# Substitutions in an antibody Fv against non-histone chromosomal protein 6

The starting design is an antibody Fv that sits against the helices of its target, fungal non-histone chromosomal protein 6. All structures and binding effects described here are computed, and none is measured.

Target: MAKADTKTKSSTSTQKRTTKAKKDPDAPKRPLSAYMFFSQDQRERVKNANPEAGFGEVGRLLGAKWKEMSEAEKKPYNDMANRDKARAEAEKAAYNKRR

Starting design: VH: EVQLVESGGGLVQPGGSLKLSCAASGFDFSSRTMNWVRQAPGKGLEWVARIEKLLNDYDTYYADSVKDRFTISRDDSKNTAYLQMNNLKTEDTAVYYCARGLGRFLAEGLYWGQGTLVTVSS VL: QTVVTQEPSLTVSPGGTVTLTCGSSTGAVTNGNGPNWVQQKPGQAPRGLIGSHGYPNSGTPARFSGSLLGGKAALTLSGVQPEDEAEYYCLLYHSSLLVFGGGTKLTVL

Computed backbone of the complex, before any changes:
Amino acid sequence: MAKADTKTKSSTSTQKRTTKAKKDPDAPKRPLSAYMFFSQDQRERVKNANPEAGFGEVGRLLGAKWKEMSEAEKKPYNDMANRDKARAEAEKAAYNKRR
Amino acid sequence: EVQLVESGGGLVQPGGSLKLSCAASGFDFSSRTMNWVRQAPGKGLEWVARIEKLLNDYDTYYADSVKDRFTISRDDSKNTAYLQMNNLKTEDTAVYYCARGLGRFLAEGLYWGQGTLVTVSS
Amino acid sequence: QTVVTQEPSLTVSPGGTVTLTCGSSTGAVTNGNGPNWVQQKPGQAPRGLIGSHGYPNSGTPARFSGSLLGGKAALTLSGVQPEDEAEYYCLLYHSSLLVFGGGTKLTVL
């Protein structure tokens, strides 16, 4: 008969199984950061200005450009990130209620 | 509150010129892409022109139907976008809307003004 | 010349579900085309509903959702209300240009 303390044995087995298991396709998407919105918006332009740059170099150039931008220039991306965070929080709350 | 107010529409003869203005308020104008979109009477929406935000060097783009006749511009110190329309044709008759955007990969969709009517007629 | 194609008209009952589609003559629509959805009611200026990646604009009712479906952009209205009767335009980026679809007139009856 399984004991109430089977969680010790089942927990160990469950932990191993759950760490890399398939993600729930119904789970809400994680919110994008301001930098991720910026990167999506600017990647093509940075690639076109640096046609010999590979994927990793384009990423580094995007990071450098973001670091140099003023708060005013960052504001549209911060606003998008705040909106997406609110979306993600609302969807997570609804998702957790169904669980 | 975000507001876009178009002005400068009116009646003009074929071959004439007209300059439209779009006065913006309630947001950081220099950080947004601006568009002109027109709607002929009883017809659908037609994109006309786009001017990029400061971050994208104010690059400009035009629909083929207006290329070389229309010029989009902006003055960020006045929070205003413009559409200079030259060599107007009767098929340019439409309500002209300005519309604020951010970029094709970004979640922010268009925000629209109320439009200004341009009539090109003899 | 790129053509963006939408159903000319669709009808749905109040409370029903309808999906509007948006196709491109150049091939499958992807997130790289930045699909946007715009609503226009008779006598009114257009109103942005859905931006790129299916993100709703501020104030867009929750019954509107944007997605990619079978190589087209799709706008799904679930639990349609009488005030949703309007014309709906799809807007796609093709390279650096923007192209509107012909619009779908949605009738709610």

Numbering runs sequentially along each chain, and residues without a chain label belong to the target. In CDR-H2, heavy-chain Lys53 and Asp59 form salt bridges with Asp41 and Arg45 respectively, while heavy-chain Asn56 hydrogen-bonds to Gln42 and Arg45. Hydrophobic CDR-H3 side chains cover Gln40, Asp41, Pro76, Tyr77 and Met80, and light-chain Tyr55 hydrogen-bonds to Asp84. Each variant is built from, and compared with, the best design so far, called the incumbent.

1. Changing heavy-chain aspartate 57 to alanine and heavy-chain leucine 106 to proline is predicted to weaken binding. In the incumbent, the aspartate grazes Arg45 and the leucine rests against Asp41 and Tyr77. The variant cannot be placed reliably, so its contacts are unknown. Proline may distort CDR-H3, but either substitution could be responsible, and both are discarded.

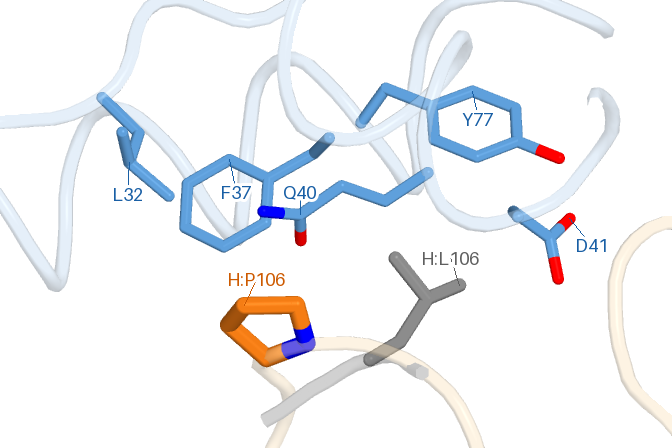
Heavy-chain leucine 106 (gray) to proline (orange), laid onto the earlier pose, with target residues including Asp41 and Tyr77 in blue. Throughout, dashed lines are the polar contacts of just the one model drawn; the text counts only contacts that most of the models share.

2. After light-chain tyrosine 55 to methionine, the predicted affinity is higher. This CDR-L2 position trades its hydrogen bond and packing with Asp84 for packing against Met80 and Arg83, and heavy-chain Glu108 gains a salt bridge with Arg83. A flexible, nonpolar side chain plausibly suits Met80 and the aliphatic stem of Arg83. The variant becomes the incumbent.

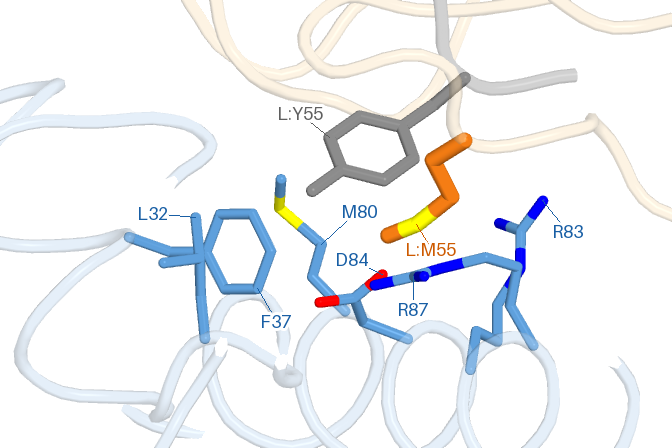
Light-chain tyrosine 55 to methionine, with target Met80, Arg83 and Asp84.

3. The expected effect of heavy-chain serine 31 to leucine with heavy-chain arginine 32 to phenylalanine is stronger binding. Both CDR-H1 positions keep their contact with Pro76, and the leucine also reaches Glu73, although heavy-chain Leu55 loses its packing against Met69. Hydrophobic side chains probably cover the proline ring better than polar ones. The pair is carried forward.

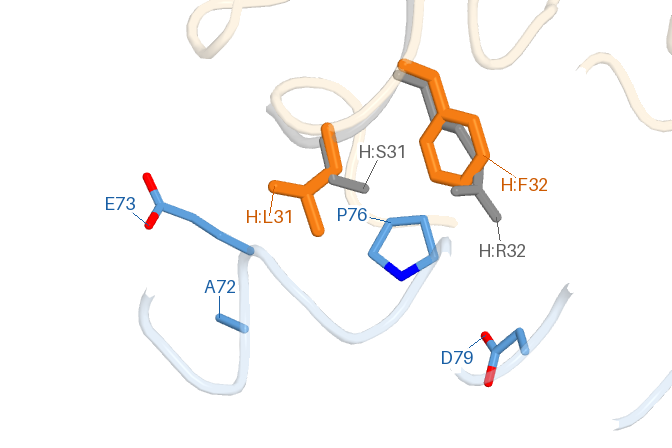
Heavy-chain serine 31 to leucine and arginine 32 to phenylalanine, with target Glu73 and Pro76.

4. Heavy-chain leucine 55 to isoleucine with heavy-chain leucine 102 to valine leaves the modelled hold on the target looser. The isoleucine, in CDR-H2, leans on Glu73 in place of faint contacts with Gln42, Lys65, Met69 and Tyr77. The valine, in CDR-H3, still meets Pro76, Tyr77 and Met80. These contacts do not show which substitution is costly, and neither is kept.

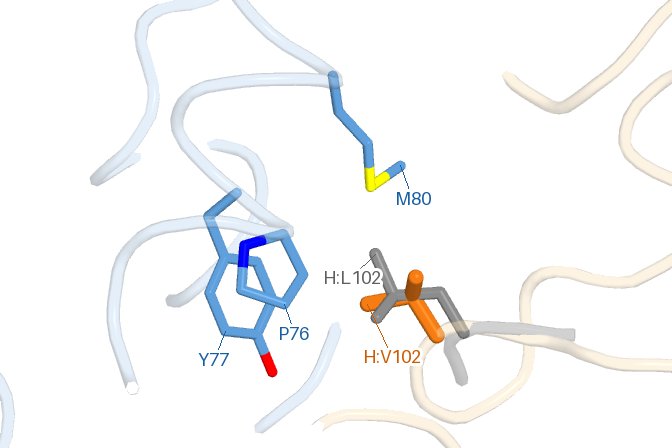
Heavy-chain leucine 102 to valine, with target Pro76, Tyr77 and Met80.

5. Relative to the incumbent, heavy-chain phenylalanine 32 to aspartate makes the computed interaction far weaker. The ring lies against Pro76, whereas aspartate finds no lasting partner. Heavy-chain Leu31 and Leu102 also leave Pro76, and heavy-chain Lys53 loses its salt bridge with Asp41. The cost of burying a carboxylate against a nonpolar ring may explain why this patch comes apart.

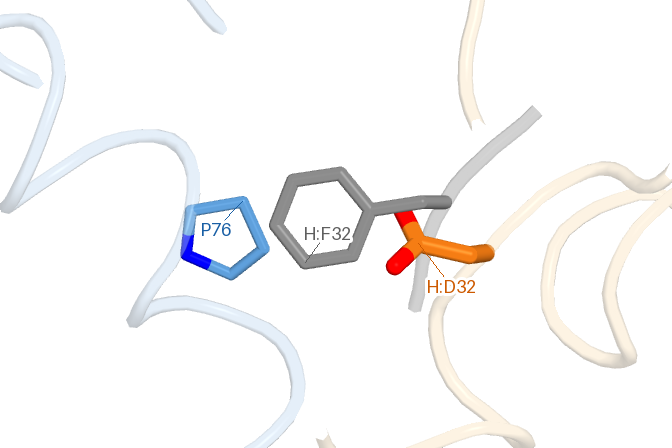
Heavy-chain phenylalanine 32 to aspartate, with target Pro76.

6. Returning heavy-chain leucine 31 to serine is a predicted setback. Leucine spans Glu73 and Pro76, while serine only brushes Pro76. This reversal isolates one half of variant 3 and shows that the leucine contributes in its own right, probably through its larger nonpolar surface. Leucine stays.

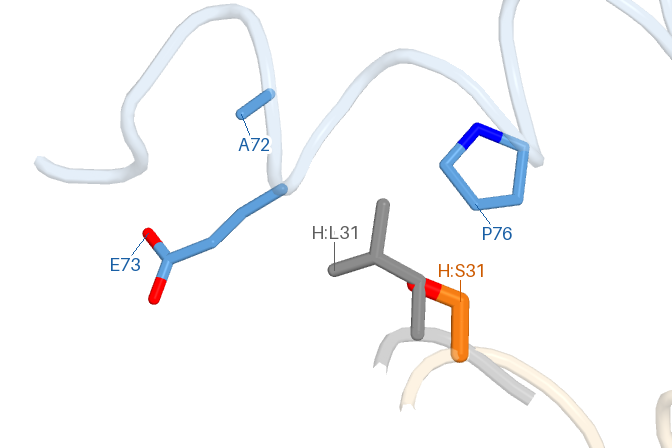
Heavy-chain leucine 31 to serine, with target Ala72, Glu73 and Pro76.

7. Heavy-chain leucine 110 to aspartate is predicted to strengthen binding. Neither side chain makes a persistent target contact from this CDR-H3 position. Elsewhere, heavy-chain Leu102 leaves Tyr77, and heavy-chain Arg104 and Glu108 lose their salt bridges with Glu44 and Arg83. The contacts do not explain the gain, though attraction to nearby Arg83 is possible. The aspartate joins the incumbent.

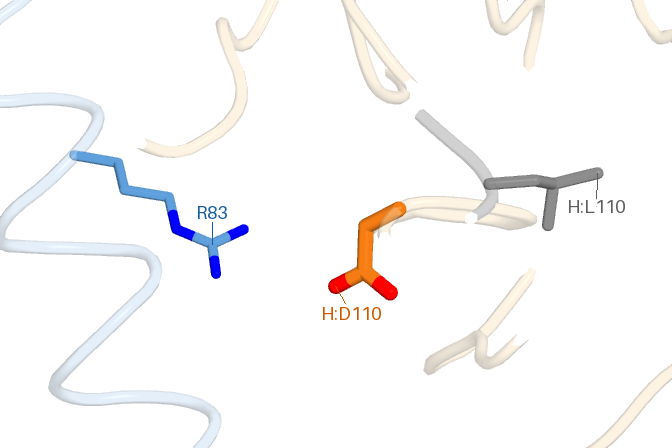
Heavy-chain leucine 110 to aspartate, with target Arg83.

8. After light-chain methionine 55 to tyrosine, the computed affinity is about the same. Methionine now lies against Phe37, Met80, Arg83 and Asp84; tyrosine meets Leu32, Phe37 and Met80 and hydrogen-bonds to Gln40, which light-chain His53 releases. Tyrosine sits differently than at the start, so the preference in variant 2 appears to depend on context. Methionine is retained.

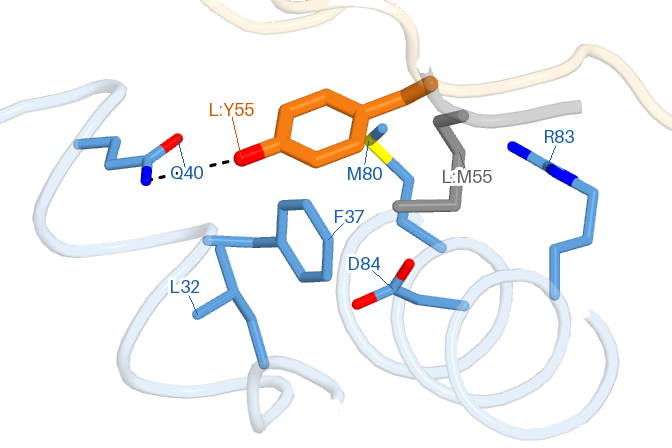
Light-chain methionine 55 to tyrosine, with target Leu32, Phe37, Gln40 and Met80.

9. The expected effect of heavy-chain alanine 107 to phenylalanine is weaker binding. The alanine has no stable contact in the incumbent, and the new ring reaches Met80. However, heavy-chain Phe105 comes away from Gln40, and heavy-chain Leu106 from Phe37 and Asp41. The added bulk seems to displace its CDR-H3 neighbours, and alanine stays.

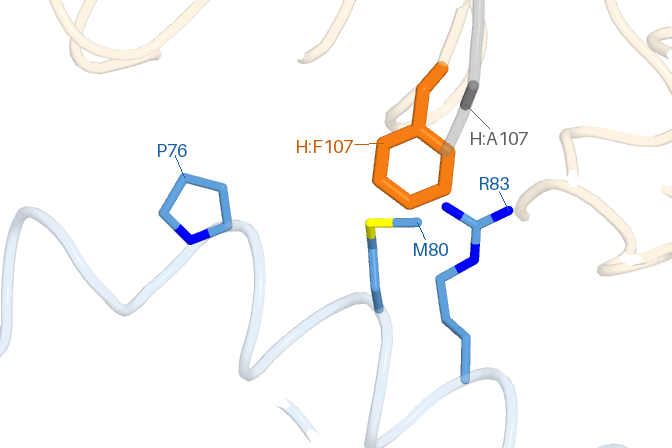
Heavy-chain alanine 107 to phenylalanine, with target Pro76, Met80 and Arg83.

10. Light-chain glycine 54 to glutamine leaves the modelled hold essentially as it was. Neither residue engages the target steadily, although neighbouring light-chain His53 gains packing against Leu32. This CDR-L2 position apparently has room for a side chain but little use for this one, and glycine remains.

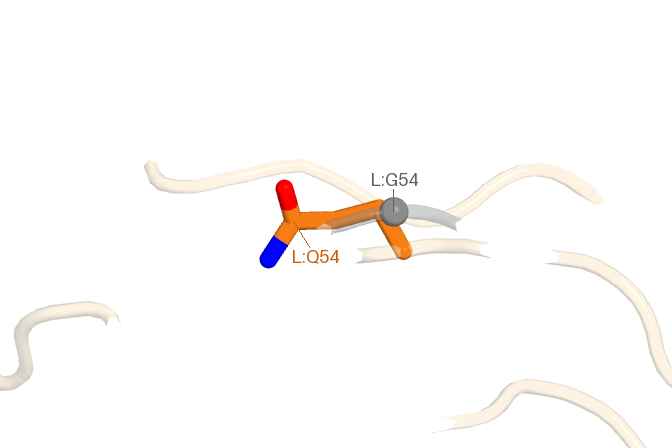
Light-chain glycine 54 to glutamine, with no target residue close enough to draw.

11. Relative to the incumbent, combining heavy-chain alanine 107 to phenylalanine with light-chain glycine 54 to glutamine makes the predicted interaction weaker. Like the residues it replaces, the pair offers little contact: the ring finds no regular partner and the glutamine just reaches Arg87. Heavy-chain Leu106 again loses Phe37 and Asp41. Read with variants 9 and 10, this points to the phenylalanine. Both are dropped.

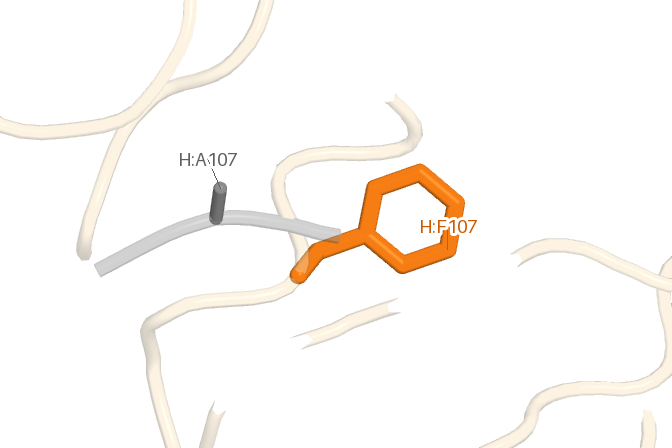
Heavy-chain alanine 107 to phenylalanine, with no target residue within drawing range.

12. Heavy-chain asparagine 56 to aspartate with light-chain histidine 53 to glutamine is a predicted improvement. The aspartate keeps hydrogen bonding with Gln42 and a backbone hydrogen bond with Arg45, and now forms a salt bridge with that arginine, despite the like charge of Asp41 nearby. The glutamine preserves the histidine's hydrogen bond to Gln40. The charge pair is a plausible cause, but the substitutions are not tested separately. Both are carried forward.

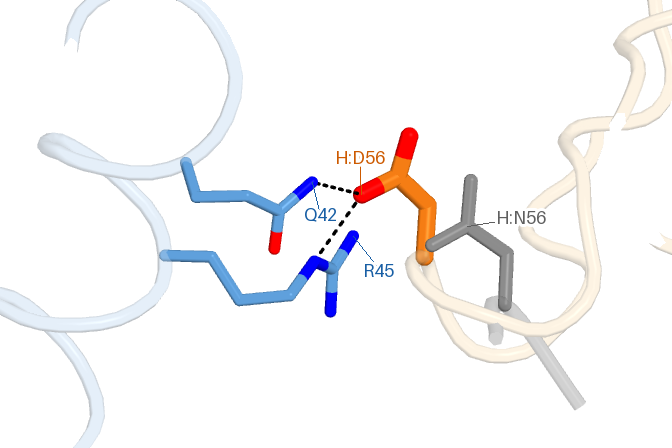
Heavy-chain asparagine 56 to aspartate, with target Gln42 and Arg45.

13. Heavy-chain tyrosine 111 to aspartate is predicted to weaken binding greatly. The tyrosine only skims Arg83, and the aspartate holds no contact. Yet the pose shifts, with heavy-chain Leu55 leaving Gln42 and heavy-chain Phe105 leaving Gln40. So large an effect from so marginal a contact suggests that the ring supports the shape of CDR-H3.

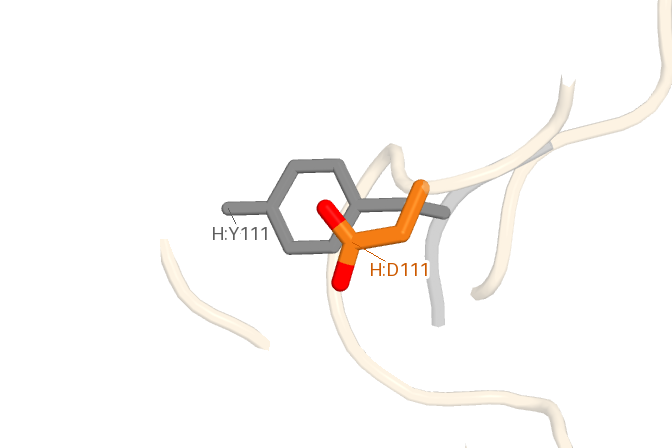
Heavy-chain tyrosine 111 to aspartate, with the old binder laid onto the new pose and no target residue near enough to draw.

14. After heavy-chain leucine 55 to tyrosine, the predicted affinity is much lower. Leucine rests on Gln42, whereas tyrosine meets Leu32 in a different binding pose. The larger, rigid ring probably cannot fit the original site, and the incumbent stands.

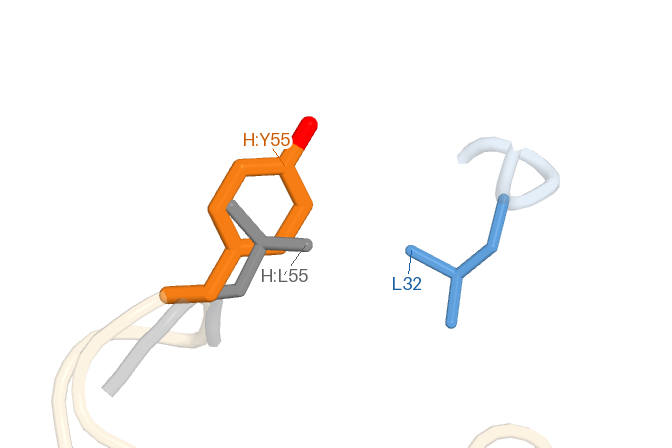
Heavy-chain leucine 55 to tyrosine, with target Leu32 and the old binder laid onto the new pose.

15. The expected effect of heavy-chain phenylalanine 105 to isoleucine with light-chain glycine 32 to arginine is weaker binding. Isoleucine keeps the contact with Gln40, and the CDR-L1 arginine grazes Glu44 where glycine has no partner. Light-chain Asn57 loses its hydrogen bond to Arg83, which may contribute. Neither substitution can be singled out, and neither is kept.

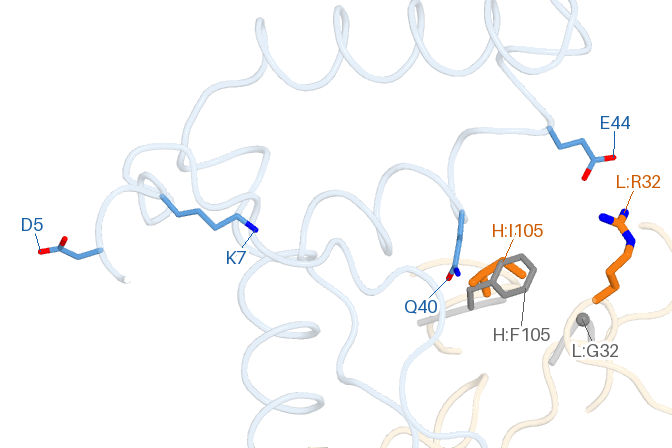
Heavy-chain phenylalanine 105 to isoleucine and light-chain glycine 32 to arginine, with target Gln40 and Glu44.

16. Light-chain serine 96 to tyrosine leaves the computed hold roughly unchanged. Serine makes no lasting contact from CDR-L3, while the longer tyrosine hydrogen-bonds to Glu44. Such a bond may simply replace bonds to water, giving little net benefit. Serine is retained.

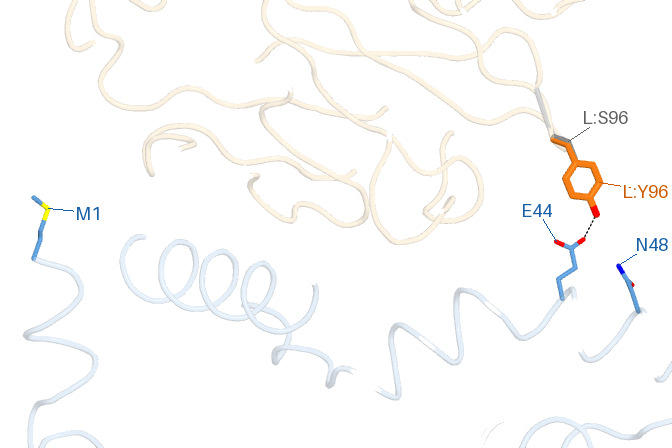
Light-chain serine 96 to tyrosine, with target Met1, Glu44 and Asn48.

17. Relative to the incumbent, heavy-chain phenylalanine 105 to aspartate makes the modelled interaction far weaker. Packing against Gln40 gives way to a glancing contact with Met80, and Arg83 loses both its salt bridge with heavy-chain Asp110 and its hydrogen bond with light-chain Asn57. A short, charged side chain probably cannot replace the ring's broad surface, and phenylalanine stays.

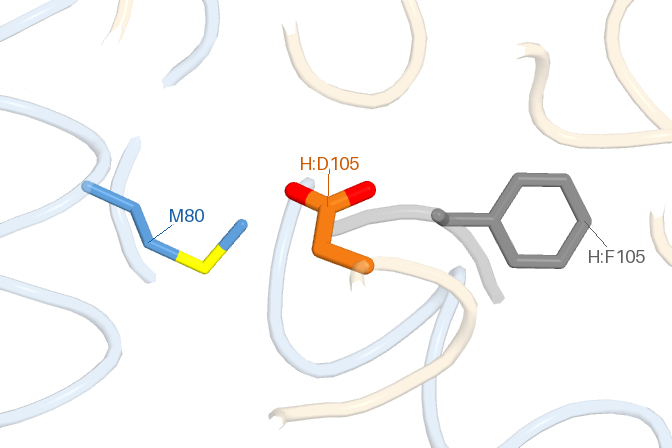
Heavy-chain phenylalanine 105 to aspartate, with target Met80 and the old binder laid onto the new pose.

18. Heavy-chain leucine 102 to valine is predicted to be a neutral change. Leucine presses on Pro76 and Met80, while the shorter valine only brushes these and Asp41, so close packing here seems dispensable. This makes heavy-chain Ile55 the likelier cause of the loss in variant 4, although the background has since changed. Leucine is retained.

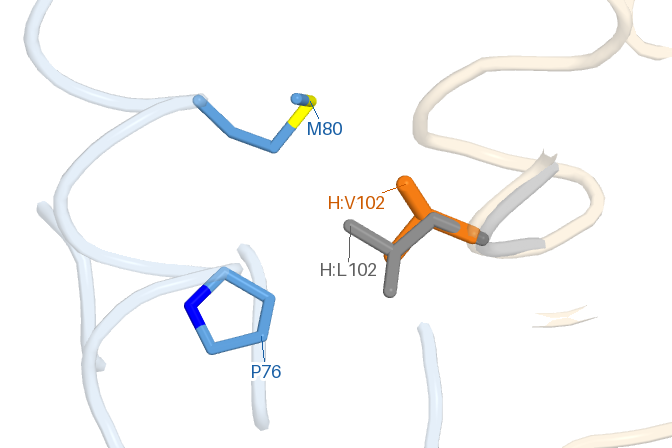
Heavy-chain leucine 102 to valine, with target Pro76 and Met80.

The best design overall is variant 12, which is predicted to bind far better than the start. It carries heavy-chain Leu31, Phe32, Asp56 and Asp110, with light-chain Gln53 and Met55, and its interface is modelled with confidence.

Final design: VH: EVQLVESGGGLVQPGGSLKLSCAASGFDFSLFTMNWVRQAPGKGLEWVARIEKLLDDYDTYYADSVKDRFTISRDDSKNTAYLQMNNLKTEDTAVYYCARGLGRFLAEGDYWGQGTLVTVSS VL: QTVVTQEPSLTVSPGGTVTLTCGSSTGAVTNGNGPNWVQQKPGQAPRGLIGSQGMPNSGTPARFSGSLLGGKAALTLSGVQPEDEAEYYCLLYHSSLLVFGGGTKLTVL

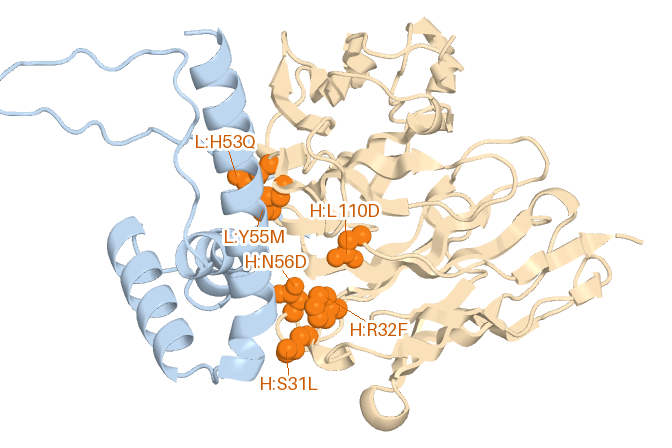
The final complex, with the target pale blue, the binder pale orange and side chains that differ from the start as orange spheres.

The predictions favor hydrophobic cover for the target's helices. Heavy-chain Leu31 and Phe32 lie over Pro76, heavy-chain Leu106 and light-chain Met55 share Phe37 and Met80, and heavy-chain Phe105 and Leu55 rest on Gln40 and Gln42. Valine at heavy-chain 102 and tyrosine at light-chain 55 can serve about as well in some backgrounds.

Around this surface, they favor complementary polar groups: heavy-chain Asp56, Asp57 and Asp59 at Arg45, heavy-chain Lys53 at Asp41, light-chain Gln53 at Gln40, and heavy-chain Asp110 with light-chain Asn57 at Arg83. They disfavor aspartate in place of the aromatic residues at heavy-chain 32, 105 and 111, serine at heavy-chain 31, and bulky rings at heavy-chain 55 and 107, where a new contact can come at the expense of the existing fit.